# Editing a minibinder against a helical surface of phosphoserine phosphatase

A phenylalanine stood out from one helix of the target, a bacterial phosphoserine phosphatase, near the start of a hydrophobic stretch rich in leucine. The starting design was a 68-residue minibinder with four helices. All the structures and binding outcomes described here came from computation, and none was measured.

Target sequence: MLINVYDFDGTIYPGDSSVDFYLYCRNRYPRVKRDVFGALPLLLALIVRKKDLTREKERFYRYLSFVPDAAAEAERFWSGQIALIKAWYLEQKREDDLIISASPEFLLTPVCRELGVRLIASKVDPKTGRYDGKNCHDEEKVRRMKEAYPEVEIDRFYSDSRADTPLAKLAREAFLVKGNDLSSFPR

Starting binder: MEELVERLSRLAGFGRFVRAVLEALPSDELKEAVADVVDAVESGDEEAKERAFERFMRLYRRWERRRQ

Computed backbone of the complex, before any changes:
């Protein structure tokens, strides 16, 4: 089966949905506002280019313990944010599309359900922020896709990040996304 | 503060988010440790990056325990 595969953040959604969701929760829940401290190790791990960010992301997501029902908040979040899904994607989307993302599965489930597309994402407990498995990034995206869909081949792949080179190499065509501009993915 | 926000945002890419995090820092000691990591990254010295990040993590863990 031949399908199109998309990264989410920076690709079909402008910016970073996990950061936007954090700021949404921080605005609604006073204890999250006081507990922004957990994001700092993640920011610094990113700039020193640490390869595996799972532990730093777990620390960042500890803020979810102060959100009474993070899955319900994700539903409400997308009711306000879904209009930001890029028009070029909406014009070409297909029901057999696959979204593959490092963002939490619980966070992206509502928007992917509304779009009517499939999702592979980081398995993050919405109550604790703990990961089940690794951050869905880089070569882990390839592993997760082949595990879930061993018979699937990628027709077109779209991403804003060169971290997605492993997936891009498996696609018949691969596109680098910058804003609303598509160019050939350097691979 | 504005300089550090700009530098970290350029390196990490999340300007609005970076500002929110840096504005919430509980101490000048942590701000200095963040600046040291940024300096090390801009230097390109891999050993300096590792040392600065580990020093930051030791300080961060002390503050983390206080907040719990």

That phenylalanine was target F37, and the stretch continued through L40, P41, L43, L44, I47 and V48. Each variant was made from the running best and compared with it.

## 1. F56L

F56L, in binder helix 4, was computed to be unfavorable. The phenylalanine had spanned target L40, P41 and L44, whereas leucine reached only L44. Binder V34 also lost its contacts with target L40 and L44. Although new contacts appeared elsewhere, the smaller side chain probably left this patch underfilled, and F56 stayed.

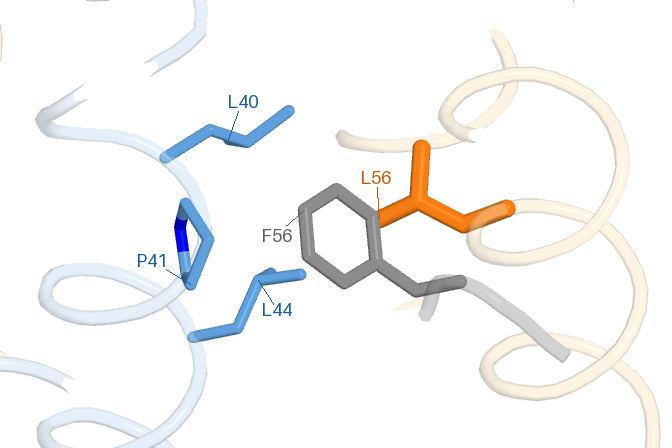
F56L beside target L40, P41 and L44, with the old side chain in gray, the new one in orange and the target's residues in blue. These views use one predicted model apiece and draw its polar contacts as dashes; the description keeps to bonds found in a majority of the models.

## 2. L11I

Predicted binding was about the same with L11I in helix 1. Both isomers rested against target I47, suggesting that either shape could cover it. Some contacts made by binder F14, F17 and V18 dropped away at no evident cost. The edit was not kept.

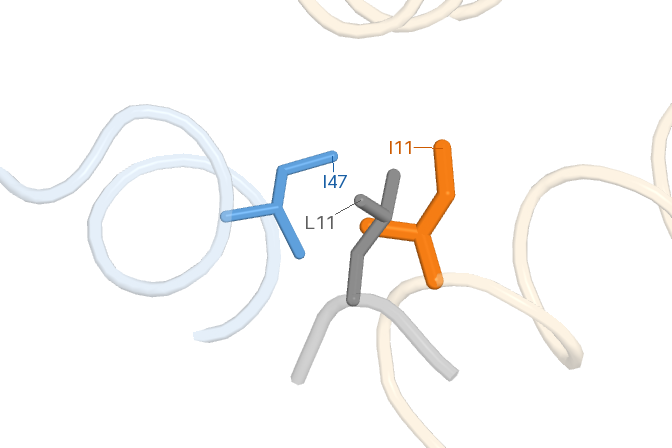
L11I next to target I47.

## 3. R67Y

R67Y, near the end of helix 4, was computed to be roughly neutral. Arginine had touched target F37 and hydrogen-bonded to the backbone of target R34. Tyrosine retained only the F37 contact, so that hydrogen bond seemed to be worth little. The starting design remained the running best.

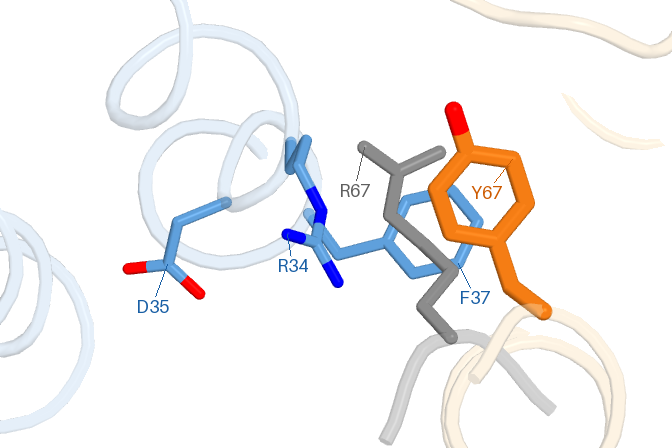
R67Y with target R34, D35 and F37.

## 4. A20M

With A20M in helix 2, predicted binding was stronger. Alanine had only grazed target R26 and V36, while methionine made full contact with both and also reached target L23. Its long, flexible side chain probably filled space that a methyl group had left open. This variant became the running best.

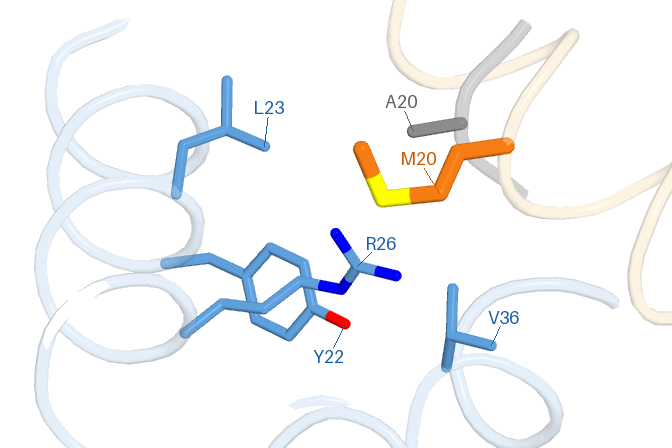
A20M among target Y22, L23, R26 and V36.

## 5. F17E

F17E, also in helix 2, was computed to be highly unfavorable. The ring had sat among target V19, Y22, A39, L43 and F60, but glutamate merely brushed target L23. Binder F14 and M20 lost contacts as well. In this setting, the edit apparently gave up hydrophobic burial without finding a partner for the new charge, and it was discarded.

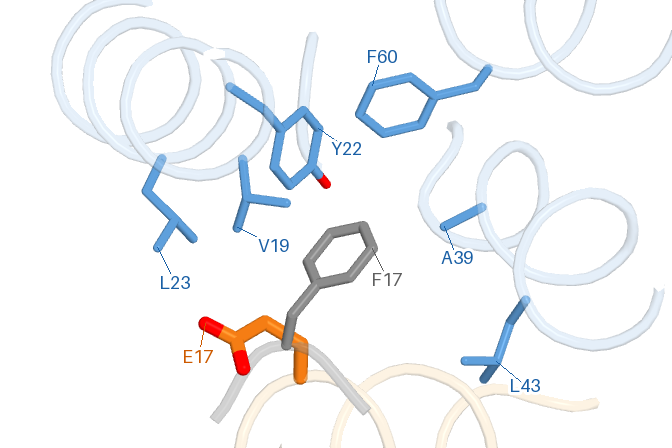
F17E with target V19, Y22, L23, A39, L43 and F60.

## 6. Y60F and R67L

Combining Y60F and R67L in helix 4 left predicted binding essentially unchanged. At binder position 60, phenylalanine kept the contacts with target F37, P41 and R59 but lacked the hydroxyl that had bonded to the F37 backbone. Leucine at 67 still touched target F37, without the bond to the target R34 backbone. Nonpolar contact appeared sufficient here. Neither edit was carried forward.

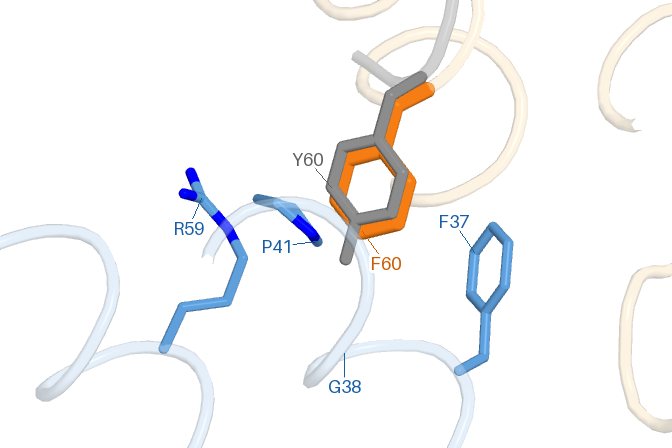
Y60F beside target F37, G38, P41 and R59.

## 7. L25I

L25I, in the loop after helix 2, was computed to be favorable. Leucine had leaned on target F37, and isoleucine met target L40 instead. Binder Y60 also gained a contact with that leucine, while binder V21 exchanged target V36 for A39. Branching closer to the backbone may have improved the fit around target L40. The edit joined A20M in the running best.

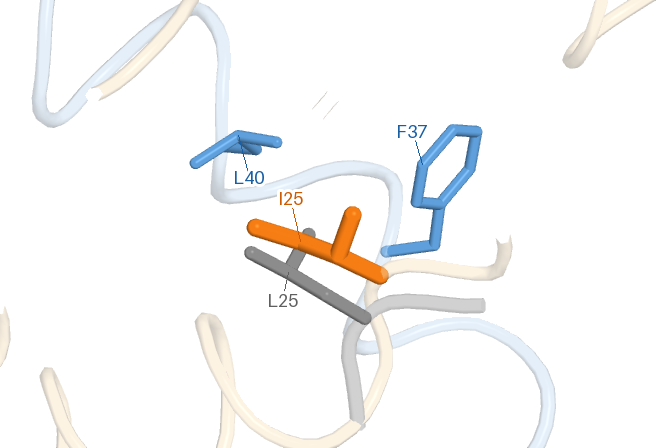
L25I with target F37 and L40.

## 8. A12L

A12L in helix 1 made little difference to predicted binding. Alanine had scarcely reached target L43 and I47, whereas leucine engaged both, along with L46. Binder V21 regained target V36, but binder V18 lost target L43, so the gains and losses may have cancelled. Alanine stayed.

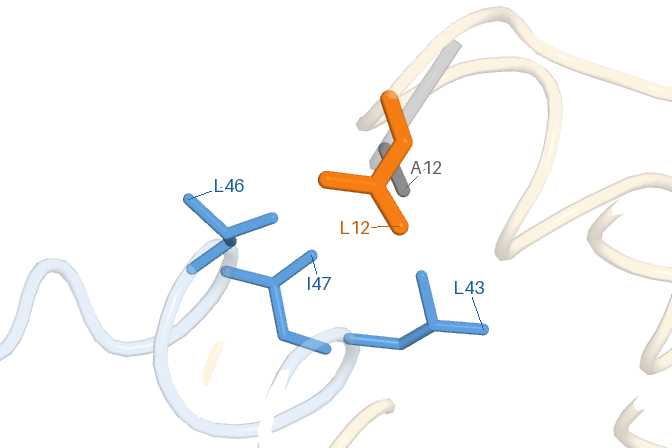
A12L near target L43, L46 and I47.

## 9. V34K

Predicted binding was far weaker with V34K in helix 3. Valine had nestled against target L40 and L44. The variant could not be placed reliably on the target, so its contacts were unknown. A likely cause was the cost of burying a long, charged side chain against leucines, and the edit was dropped.

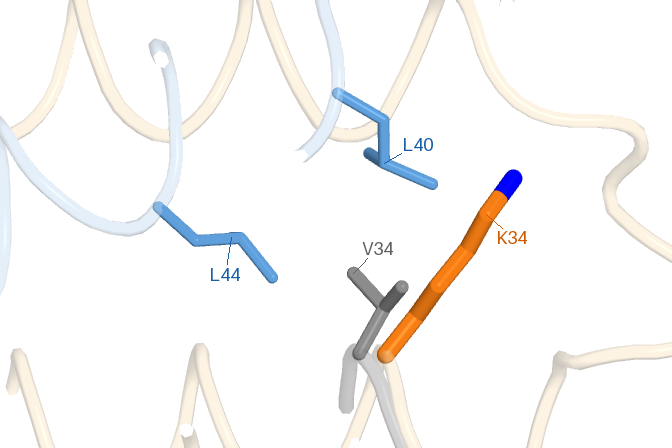
V34K laid onto the earlier design's pose, with target L40 and L44.

## 10. R67L

On its own, R67L in helix 4 was computed to be about neutral. In the running best, this arginine's only contact was with target F37, and leucine preserved it. The position did not seem to need a positive charge, but with nothing gained, arginine remained.

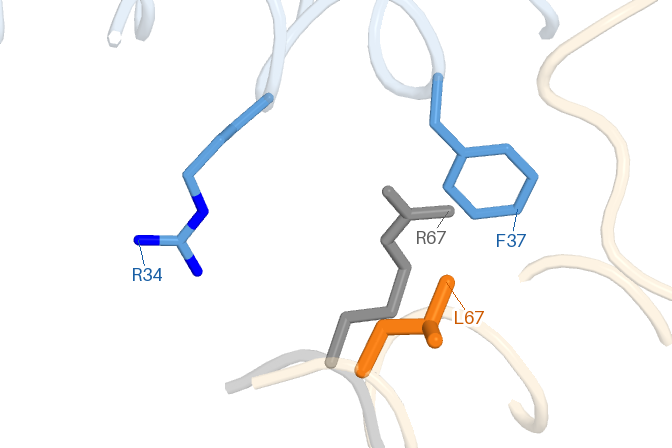
R67L beside target R34 and F37.

## 11. R16A and F17E

Together, R16A and F17E in helix 2 gave stronger predicted binding. The binder shifted, and E17 lay against target K57, F60 and Y61, forming a salt bridge with K57 and a hydrogen bond to Y61. Binder F14 moved from target D16 and V19 to L53 and K57. Binder R16 had made no consistent contact, and its replacement only skimmed target D16, S18 and V19.

Unlike in variant 5, the glutamate had polar partners. Removing the neighboring arginine may have let it approach the target's lysine, but R16A was never tried alone, and L25I had also arrived in the meantime. Both edits entered the running best.

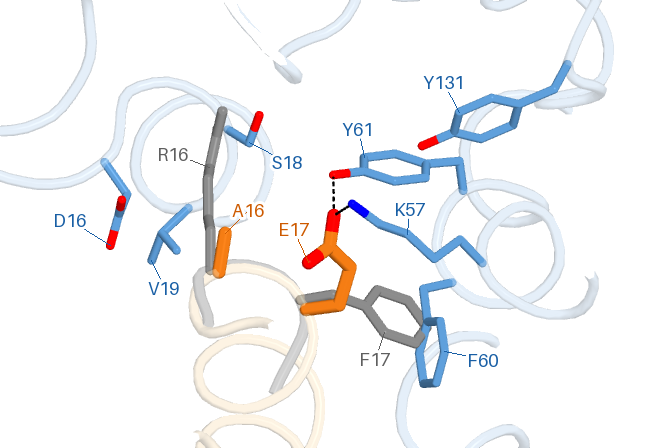
R16A and F17E, with the old binder laid onto the new pose, near target D16, S18, V19, K57, F60 and Y61.

## 12. L11F and F14D

The pairing of L11F in helix 1 with F14D in the following loop was computed to be very unfavorable. Binder position 11 still touched target I47, but aspartate at 14 kept none of the ring's contacts with target L53, K57 and F60. The pose moved, and binder E17 lost its salt bridge. Loss of the ring was a plausible cause, though the edits were not separated. Both were rejected.

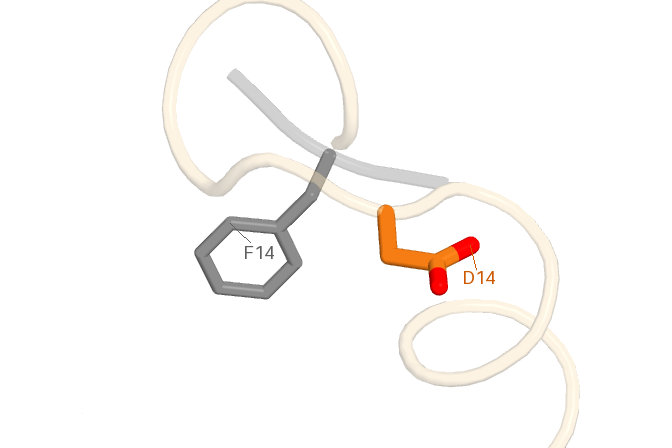
F14D with the old binder laid onto the new pose and no target residue near enough to draw.

## 13. L8V

L8V in helix 1 made predicted binding much weaker. Leucine had bridged target L43, L44 and I47, while the shorter valine reached only L43. Farther away, binder E23 lost its hydrogen bond to target Y22 and its contacts with target Y22 and L23. Leucine's reach may have helped seat the binder as a whole, and it was retained.

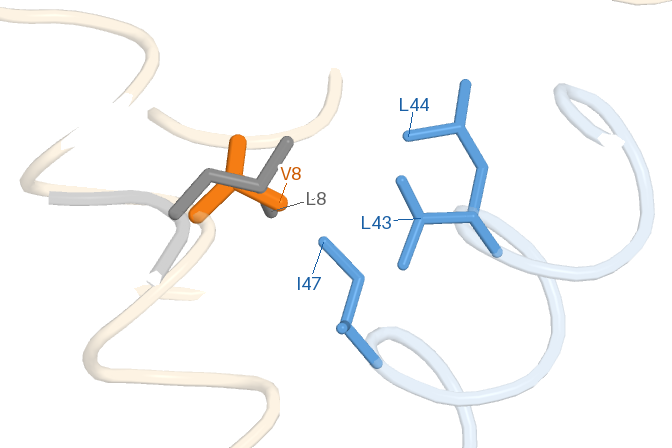
L8V with target L43, L44 and I47.

## 14. I25V and P26L

The adjacent loop edits I25V and P26L were computed to be strongly unfavorable. Valine lost isoleucine's contact with target L40 and hardly reached F37, while leucine gave up proline's contact with target F37. The binder shifted, taking its F14 and E17 away from target K57. Either the shorter side chain or a changed loop shape could have been responsible. Neither edit was kept.

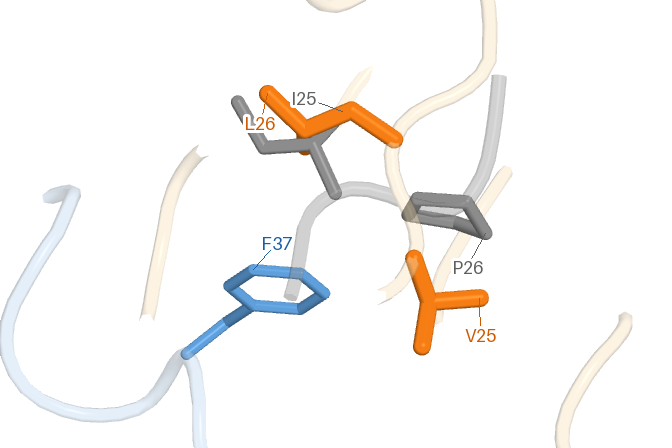
I25V and P26L near target F37, with the old binder laid onto the new pose.

## 15. L30D and M57I

Predicted binding was far weaker with L30D in helix 3 and M57I in helix 4. Binder L30 had covered target F37, and binder M57 had met target P41. No dependable arrangement emerged for the variant. A carboxylate facing an aromatic ring was a reasonable suspect, but the branched isoleucine could also have fitted poorly. The running best stood.

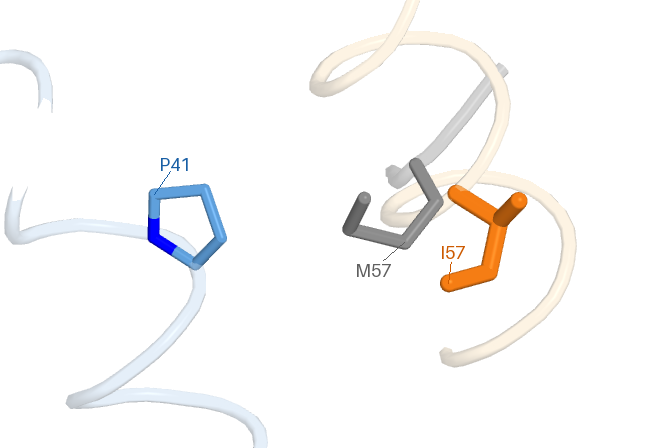
M57I beside target P41, with the variant laid onto the earlier design's pose.

## 16. E17W and K49E

E17W in helix 2, together with K49E in helix 4, was computed to be highly unfavorable. Tryptophan occupied the old phenylalanine site among target V19, Y22, A39, L43 and F60, giving up the polar bonds to target K57 and Y61. Binder F14 also lost target L53 and K57. The edit at 49 removed a positive charge near target K50 and left only a glancing contact with target V48. Any relief from repulsion was apparently outweighed, though neither edit was isolated. Both were discarded.

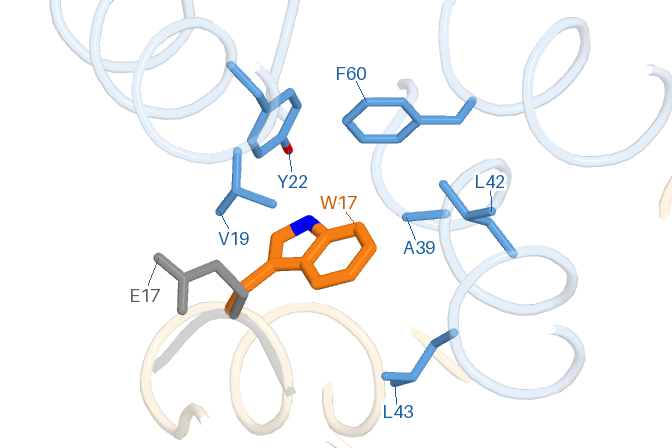
E17W among target V19, Y22, A39, L42, L43 and F60, with the old binder laid onto the new pose.

## 17. P26F

With the loop edit P26F, predicted binding was much weaker. Phenylalanine touched target F37 as proline had, so the local contact did not explain the result. The pose changed, however, and binder F14 and E17 both lost contact with target K57. Proline's rigid backbone may have helped position helix 2, which would also fit variant 14. Proline stayed.

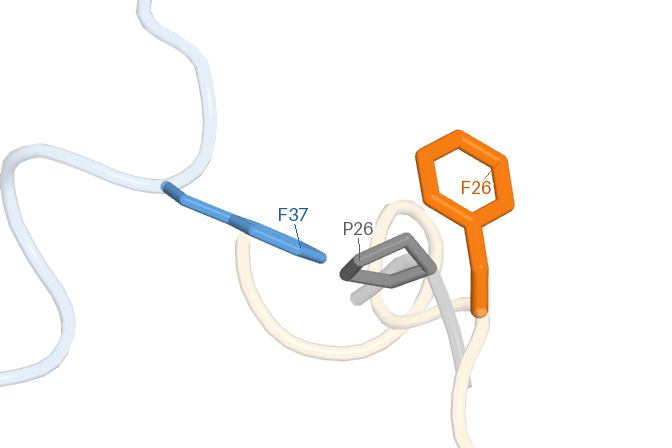
P26F next to target F37, with the old binder laid onto the new pose.

## 18. A12L

A12L in helix 1, tried on the newer running best, was computed to be unfavorable. Leucine turned faint contacts with target L43, I47 and L53 into full ones and added L46, but binder L8 and V18 both lost target L43. In the neutral variant 8, only V18 had lost it, so competition for that surface may have cost more here. The edit was not kept.

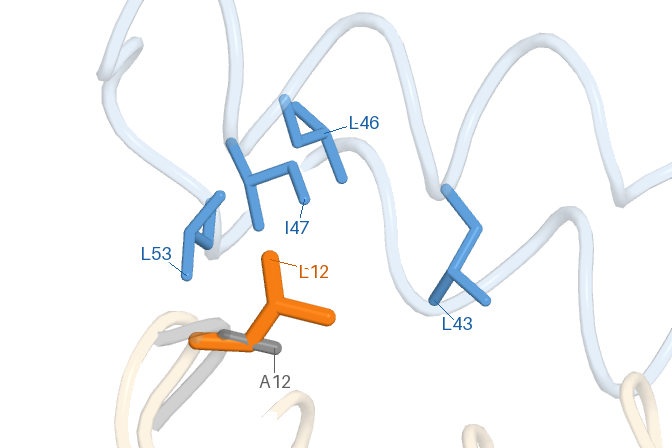
A12L with target L43, L46, I47 and L53.

## The final design

The overall best was variant 11, which carried R16A, F17E, A20M and L25I. Its predicted binding was far stronger than that of the starting design, and its interface was modelled with confidence.

Final binder: MEELVERLSRLAGFGAEVRMVLEAIPSDELKEAVADVVDAVESGDEEAKERAFERFMRLYRRWERRRQ

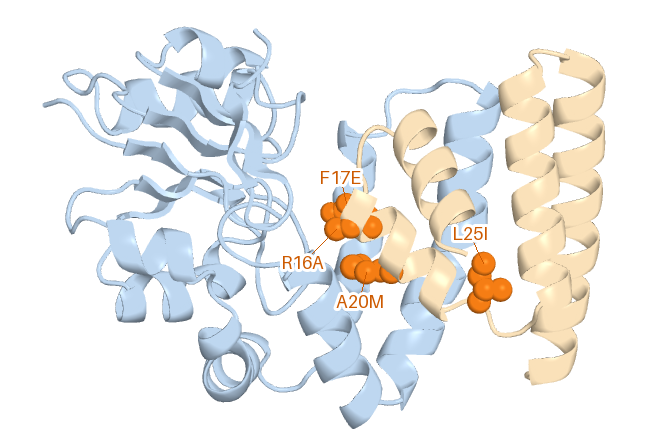
The whole final complex, with the target in pale blue, the binder in pale orange and the side chains changed by R16A, F17E, A20M and L25I as orange spheres.

## What this target wanted from a binder

The predictions favored close nonpolar coverage of the target helix from F37 to V48. On the binder, that meant leucine's reach at 8, isoleucine at 25, proline at 26, valine at 34 and an aromatic ring at 56, with L30, V41, F53, M57 and Y60 completing the surface.

Beside that helix, they favored a long hydrophobic residue at binder position 20, where methionine ended up against target V19, Y22, F60 and Y63. Binder F14 covered target L53, K57 and F60. Glutamate at binder position 17 was favored only in the setting that included A16 and I25, where it could pair with target K57 and Y61.

Conservative changes at binder positions 11 and 60, and tyrosine or leucine at 67, were tolerated without gain. The predictions argued against placing unpartnered charges on the hydrophobic face, shrinking binder L8 or F56, replacing the loop proline, or adding bulk at position 12, where neighboring side chains already covered target L43.